Target, a C-type lysozyme inhibitor domain-containing protein from Burkholderiales: MTHSRSALAACAVLALLGSASANAAPAPGHYDARLCVATSDAAPSCGPARVDWRSGQRVQVQISDVVYRLKLHSSQLDVVLMQGSMQLDEFSADYAWQGDTLQFADRDKGARYELQLGARKR

Starting nanobody, numbered sequentially along its chain: DVQLVESGGGLVQAGGSLGLSCAASGTNVKYYVAGWYRQAPGKQREMVATSSSTGKAFYADSAKGRFTISRDNAKNTVYLQMNSLKPEDTAVYYCNYISPYAIPFFPTYWGQGTQVTVSS

Backbone model:
């Protein structure tokens, strides 16, 4: 009886934790994700997202008809938020990785974002 | 409750100018994308101008060079200055606010509208 194959799932979980990948960007591709945002005036608001992680650290995070266009640089990222052809928001922020979660904040508005990357679809 | 009240509409001659205001209550305008839209009789509502939460402005082609959107966060108010008005600018003008922080729905709040009439 090979319940050790379930223990290999634990080893896969350890590999998925990616604790050594604090400086490593995700591989380009499509991801399921969850985006959460919290302001000082409101409880966190979250929704399912689809992520297109492109080469050159250009990222599109889509929720319904809204797209966050991210560009990650060495210490900061740029954000442009679009609904169709209408720009809703723009800012730059410091960012950090916490496992598979990209964290960044719009300090002027006190808005904190977490992009929780899930499974790679392709 | 978020409430938006437009004011400043009226009758004006072609070539004239009119300033619209959109006062908000029940929220802080600095957290919102603001927009001005218009609807003429028998037509669909169309975007005229929007302002990102940081004040970056975007305009429909029909408004560029003639209309200016602006914000006064201290007065919790968004403005539309309309210059060089034409009869085809005649419409009910609505302001709206969109929350970029209430995901995934990005709710939109509308005012009741203010009539602008441009006579030839």
């Amino acid at each position: 009886m090979t319940h050790s194959r379930s223990a290999l799932a634990a080893c896969a979980v350890l590999a998925l934790l990616g604790s050594a990948s604090a400086n490593a960007a995700p591989a380009p591709g499509h991801y399921d994700a969850r985006l959460c945002v919290a302001t000082s005036d409101a409880a966190p608001s979250c929704g399912p997202a689809r992520v297109d992680w492109r080469s050159g650290q250009r990222v599109q995070v889509q929720i319904s008809d809204v797209v966050y266009r991210l560009k990650l640089h060495s210490s900061q990222l740029d954000v442009v938020l679009m609904q169709g052809s209408m720009q809703l928001d723009e800012f730059s922020a410091d960012y950090a990785w916490q496992g598979d979660t990209l964290q960044f904040a719009d300090r002027d508005k006190g808005a904190r974002y977490e992009l929780q990357l899930g499974a790679r679809k392709r | 409750d978020v409430q938006l009240v437009e004011s400043g509409g009226g009758l004006v001659q072609a070539g004239g100018s009119l300033g619209l205001s959109c006062a908000a209550s029940g929220t802080n305008v600095k957290y919102y994308v603001a927009g001005w839209y218009r609807q003429a009789p028998g037509k669909q509502r169309e975007m005229v101008a929007t302002s990102s939460s940081t004040g970056k402005a975007f305009y429909a082609d029909s408004a560029k060079g003639r209309f200016t959107i602006s914000r006064d966060n201290a007065k919790n108010t968004v403005y539309l200055q309309m210059n060089s008005l034409k009869p085809e600018d005649t419409a009910v003008y609505y302001c709206n606010y969109i929350s970029p922080y209430a995901i995934p729905f990005f709710p939109t709040y509308w005012g009741q509208g203010t009539q602008v009439t441009v006579s030839s």

The structures and binding effects described here are computed rather than measured, so treat them as a model's plausible guesses.

What happens when S52R+S53R puts two arginines side by side in the binder's CDR2?

Prediction: The mutant ranks far worse, and the starting design stays. Binder S52 only grazes target Q87, L88 and D89, while S53 hydrogen-bonds to target D89. With both arginines, the binder cannot be placed reliably on the target. Two long, positive side chains may be too much for this spot, but neither can be blamed individually.

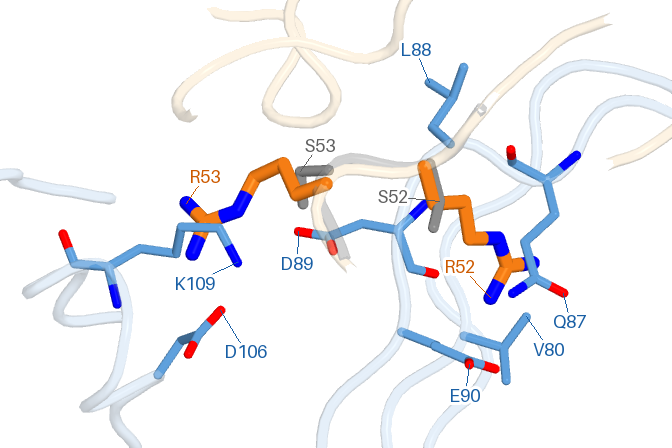
S52R+S53R overlaid on the starting pose near target Q87, L88, D89 and K109, with old side chains gray, new ones orange and target residues blue. Only one of the repeated predictions is pictured each time, with dashes for its possible hydrogen bonds; a bond that most other predictions lack is treated as absent in the text.

How does the binder fare with T54D, which adds a negative charge to CDR2?

Prediction: It is expected to be a far stronger binder and becomes the best design so far. Binder T54 has little contact with the target, whereas D54 rests against target K109 and forms a salt bridge with it. Elsewhere, binder Y37 and M47 meet target M86, and binder T50 hydrogen-bonds to the backbone of target Q87. These gains appear to outweigh the nearby negative charge of target D89 and the loss of two links, binder S53's hydrogen bond to D89 and binder K56's salt bridge with target E90.

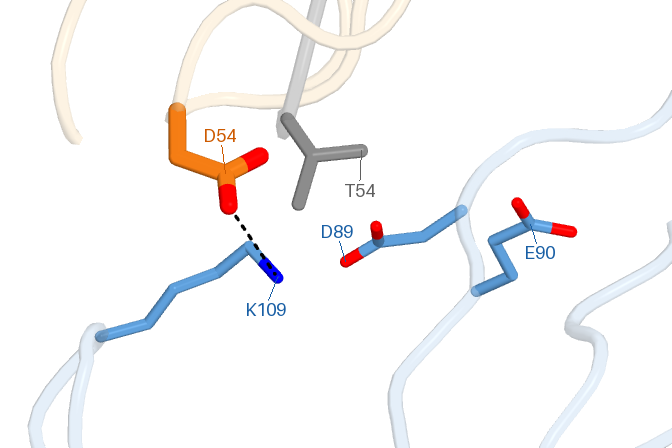
T54D beside target D89, E90 and K109.

What is the effect of V33M, a longer hydrophobic side chain in CDR1?

Prediction: This replacement is expected to hurt badly and is dropped. Binder V33 sits against target L88, and methionine extends that contact to target L81 and D89. More contact need not mean a better fit. Compact valine probably suits the space, while flexible methionine may crowd it.

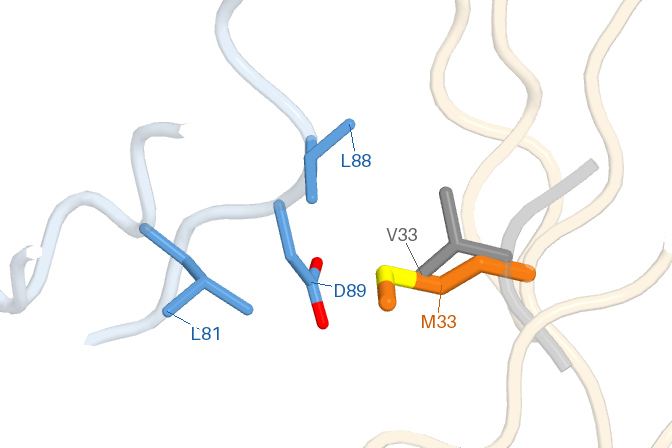
V33M with target L81, L88 and D89.

Where does D54W rank, with an aromatic ring in place of the aspartate?

Prediction: It ranks far worse than the best design so far, so D54 stays. Tryptophan still lies against target K109 but cannot form the salt bridge. Binder T50 also loses its hydrogen bond to target Q87, and binder F58 its contact with target L88. The salt bridge between binder K56 and target E90 returns, apparently without making up the difference.

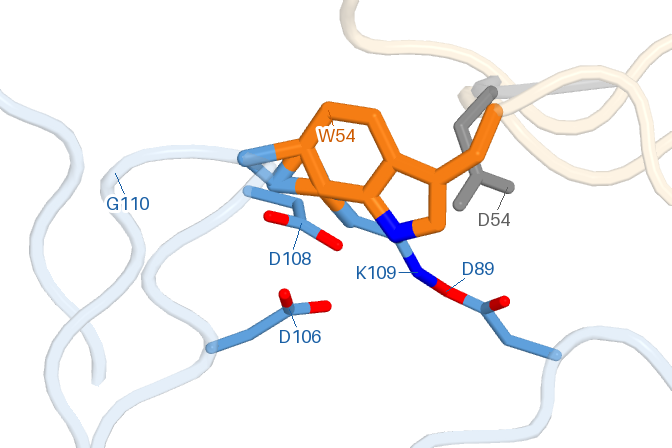
D54W near target D89, D106, D108 and K109.

What does Y31R do in CDR1?

Prediction: The mutant ranks better, and R31 is carried forward with D54. Binder Y31 touches target D41 and hydrogen-bonds to it. Arginine makes a salt bridge with that loop residue, lies against target T39, and hydrogen-bonds to target S40 and the backbone of K109. Its reach, positive charge and several hydrogen-bond donors probably suit this polar patch better than tyrosine's ring and hydroxyl.

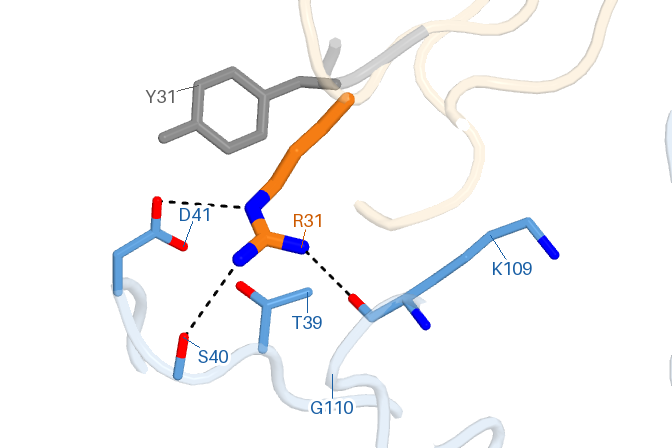
Y31R among target T39, S40, D41 and K109.

How does P100I, in CDR3, compare with the best design so far?

Prediction: It ranks about the same and is not adopted here. Binder P100 only brushes target Y68 and L81, while isoleucine settles against target L81 and D89. Meanwhile, binder R31 loses its hydrogen bond to target S40 and its salt bridge with D41, so the gain and losses may cancel.

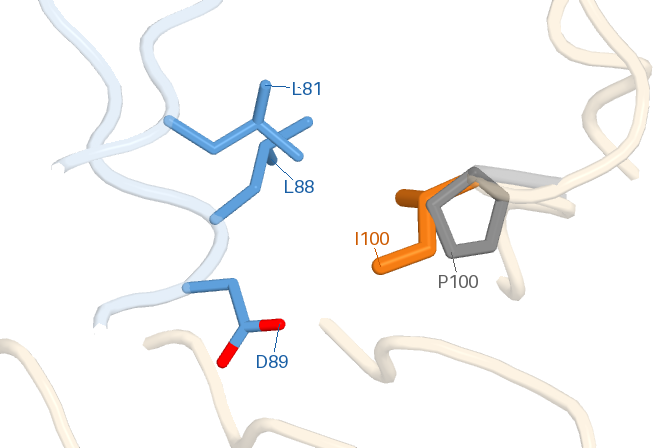
P100I next to target L81, L88 and D89.

What follows from S53P, which restricts the CDR2 backbone?

Prediction: Binding is expected to be essentially unchanged, and serine stays. In the best design so far, binder S53 hardly reaches target K109, and proline makes fuller contact with it. In CDR3, binder I103 loses its packing against target S45, and binder P104 its backbone hydrogen bond to target S64. The serine hydroxyl seems dispensable in this setting.

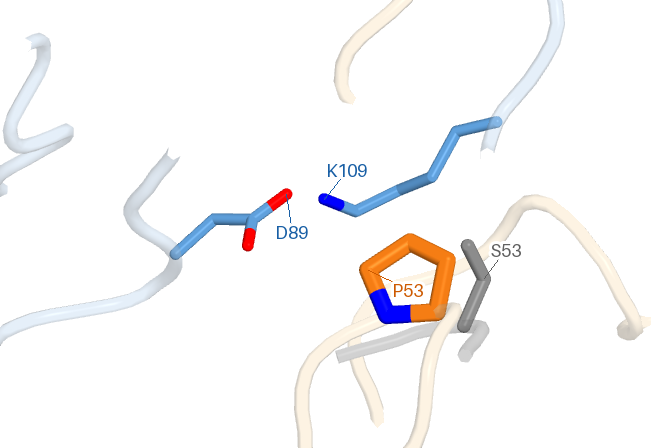
S53P with target D89 and K109.

How does the design respond to P104W in CDR3?

Prediction: The mutant is expected to be a weaker binder and is set aside. Binder P104 touches target G47 and I63 and makes a backbone hydrogen bond to S64. Tryptophan gives up that bond, spreads onto target L35, S45, C46 and P48, and hydrogen-bonds to the P48 backbone. Although other CDR3 contacts form, neighboring binder I103 loses target L35 and V37 and its backbone hydrogen bond to S45. The large ring may be pushing I103 out of a site it fills well.

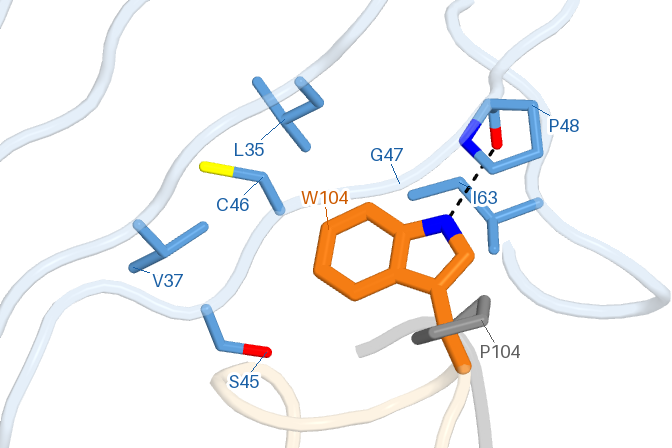
P104W among target L35, S45, C46, G47, P48 and I63.

What comes of A102R, which puts a positive charge in CDR3?

Prediction: The ranking hardly moves, so A102 remains. Alanine and arginine alike only skim target S45, and the new charge finds no partner. Binder P104 loses its backbone hydrogen bond to target S64 at no evident cost. Position 102 probably lies at the margin of the interface.

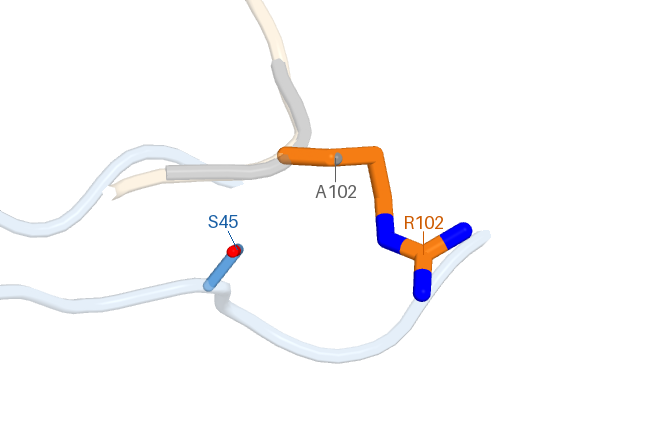
A102R beside target S45.

What happens with T50H, which brings an imidazole ring into CDR2?

Prediction: This ranks far worse, and T50 is retained. Both side chains touch target M86 and hydrogen-bond to the backbone of Q87, and histidine also reaches target L88, so the local contacts do not explain the drop. However, binder S52 loses contact with target D89, and binder F58 with target E90. The bulkier ring may disturb how the rest of CDR2 lies along this target strand.

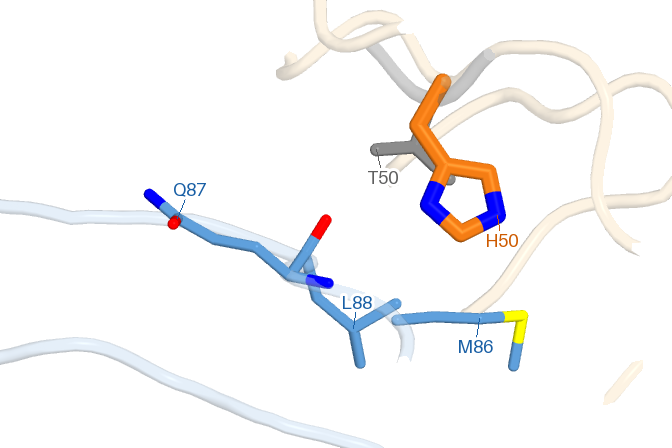
T50H along target M86, Q87 and L88.

How does D54W fare now that the binder carries R31?

Prediction: It is again expected to hurt greatly and is rejected. Tryptophan keeps contact with target K109 and removes the negative charge near target D89 and D108, but it forfeits the salt bridge. The same result in two backgrounds suggests that pairing with K109 is worth more than relief from that repulsion.

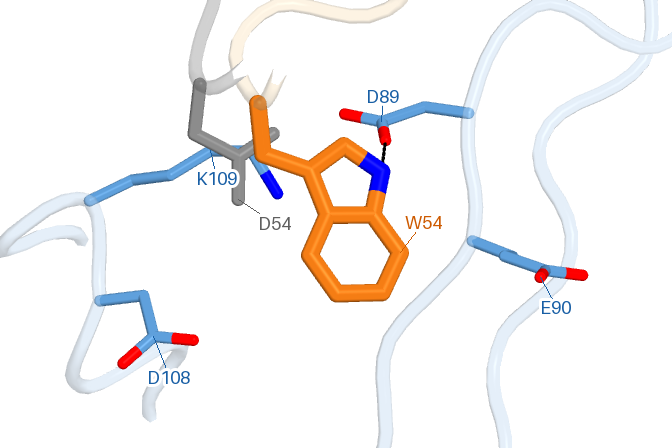
D54W near target D89, E90, D108 and K109.

What is the combined effect of D54V+P104F, one replacement in CDR2 and one in CDR3?

Prediction: A much weaker binder is expected, and neither replacement is kept. Binder V54 touches target K109 without a salt bridge, while binder K56 pairs with target E90 again. Binder F104 keeps target I63 and the backbone hydrogen bond to S64, but trades G47 for P48. Losing D54 is a plausible cause given the other mutants at that position, though this pair does not separate the two effects.

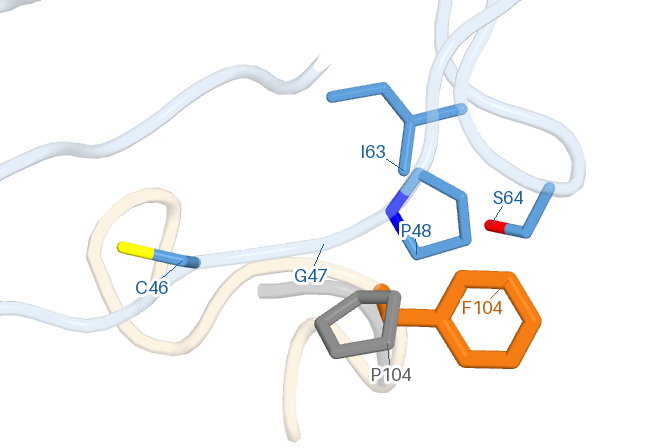
P104F with target C46, G47, P48, I63 and S64.

Where does Y32L+P100I rank, changing CDR1 and CDR3 together?

Prediction: It ranks better and becomes the best design so far. Binder I100 again meets target L81 and D89, and this time binder R31 keeps its bonds. Binder F106 gains contact with target Y68, while the backbone hydrogen bond from binder P104 to target S64 is lost. Since P100I alone is neutral, Y32L seems to matter, either by itself or in combination. Neither tyrosine nor leucine at 32 touches the target consistently, so its effect may be indirect, perhaps through loop shape.

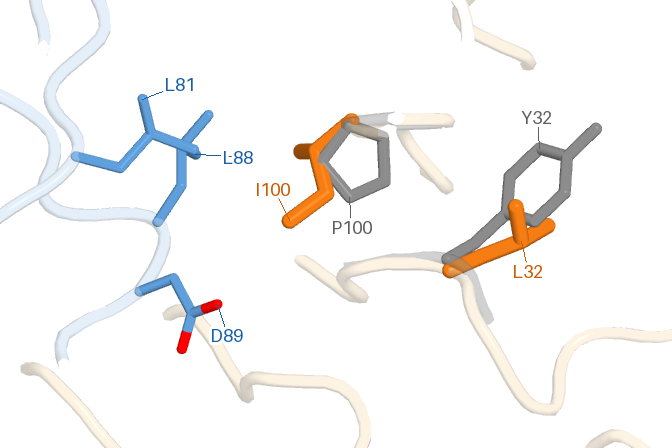
Y32L+P100I with target L81, L88 and D89.

What does I98L+I103L do by moving the branch point of two CDR3 side chains?

Prediction: It is expected to neither help nor hurt, and both isoleucines stay. Binder I98 rests on target L88, whereas leucine only grazes it and Q83. Binder L103 retains target L35, V37, C46 and I63 and the backbone hydrogen bond to S45, though it no longer packs against S45. Binder I100 also loses target D89, and binder P104 loses target G47. The interface seems to tolerate this loosening when side-chain size and hydrophobicity are preserved.

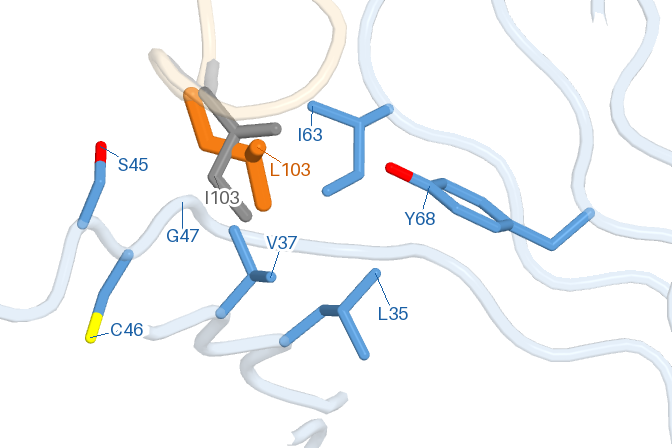
I103L among target L35, V37, S45, C46 and I63.

How does I103W compare, with an aromatic side chain at this CDR3 position?

Prediction: The mutant ranks worse, so I103 stays. Tryptophan keeps all of isoleucine's target partners and adds G47, while binder I100 loses contact with target D89. These changes do not clearly explain the result. With leucine tolerated, a reasonable inference is that this hydrophobic site prefers a medium aliphatic side chain to a broad ring.

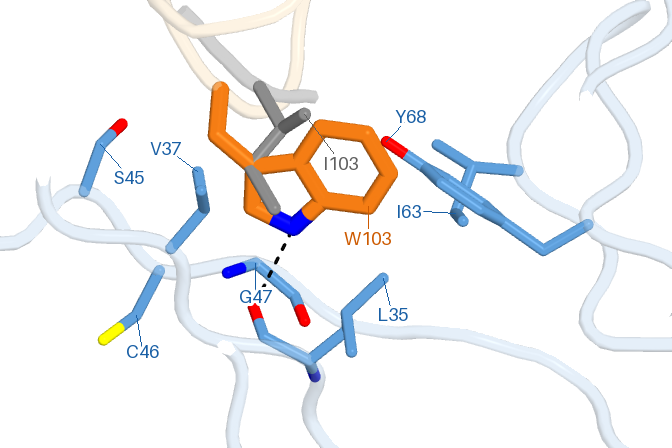
I103W among target L35, V37, S45, C46, G47 and I63.

The best design overall carries Y31R+Y32L+T54D+P100I, ranks far better than the start and has a confidently predicted interface: DVQLVESGGGLVQAGGSLGLSCAASGTNVKRLVAGWYRQAPGKQREMVATSSSDGKAFYADSAKGRFTISRDNAKNTVYLQMNSLKPEDTAVYYCNYISIYAIPFFPTYWGQGTQVTVSS

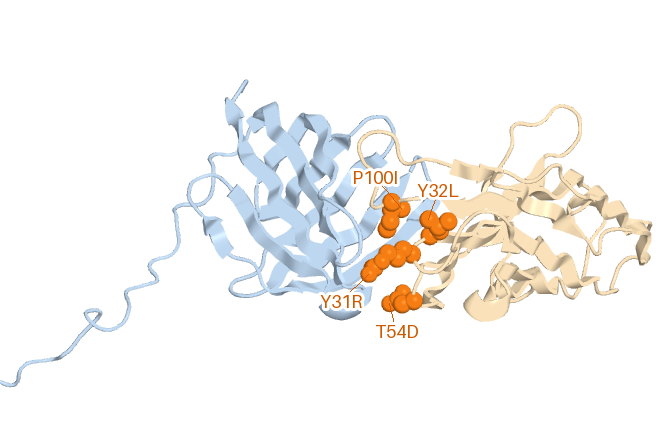
The whole final complex, with the target pale blue, the binder pale orange and the side chains of Y31R+Y32L+T54D+P100I as orange spheres.

Against this target, the predictions favor two well-placed charges on the binder: aspartate at 54 to pair with target K109, and arginine at 31 to pair with target D41 and hydrogen-bond around it. Along the target strand from M86 to E90, they favor compact binder residues, V33 and T50, with binder M47, S52, F58 and I98 adding packing.

CDR3 supplies a largely hydrophobic surface. The predictions favor isoleucine or leucine at binder position 103, against target L35, V37, C46 and I63, with a backbone hydrogen bond to target S45 and with binder P104 alongside. Binder Y101 covers target V37, T39 and A111, and binder F106 covers target I63, V66 and Y68, although neither is tested by replacement. Binder L32 and I100 are favored as a pair.

The predictions argue against giving up the charge at binder position 54, placing arginines at both 52 and 53, or adding bulk at 33, 50, 103 or 104, where larger side chains can touch more of the target and still rank worse.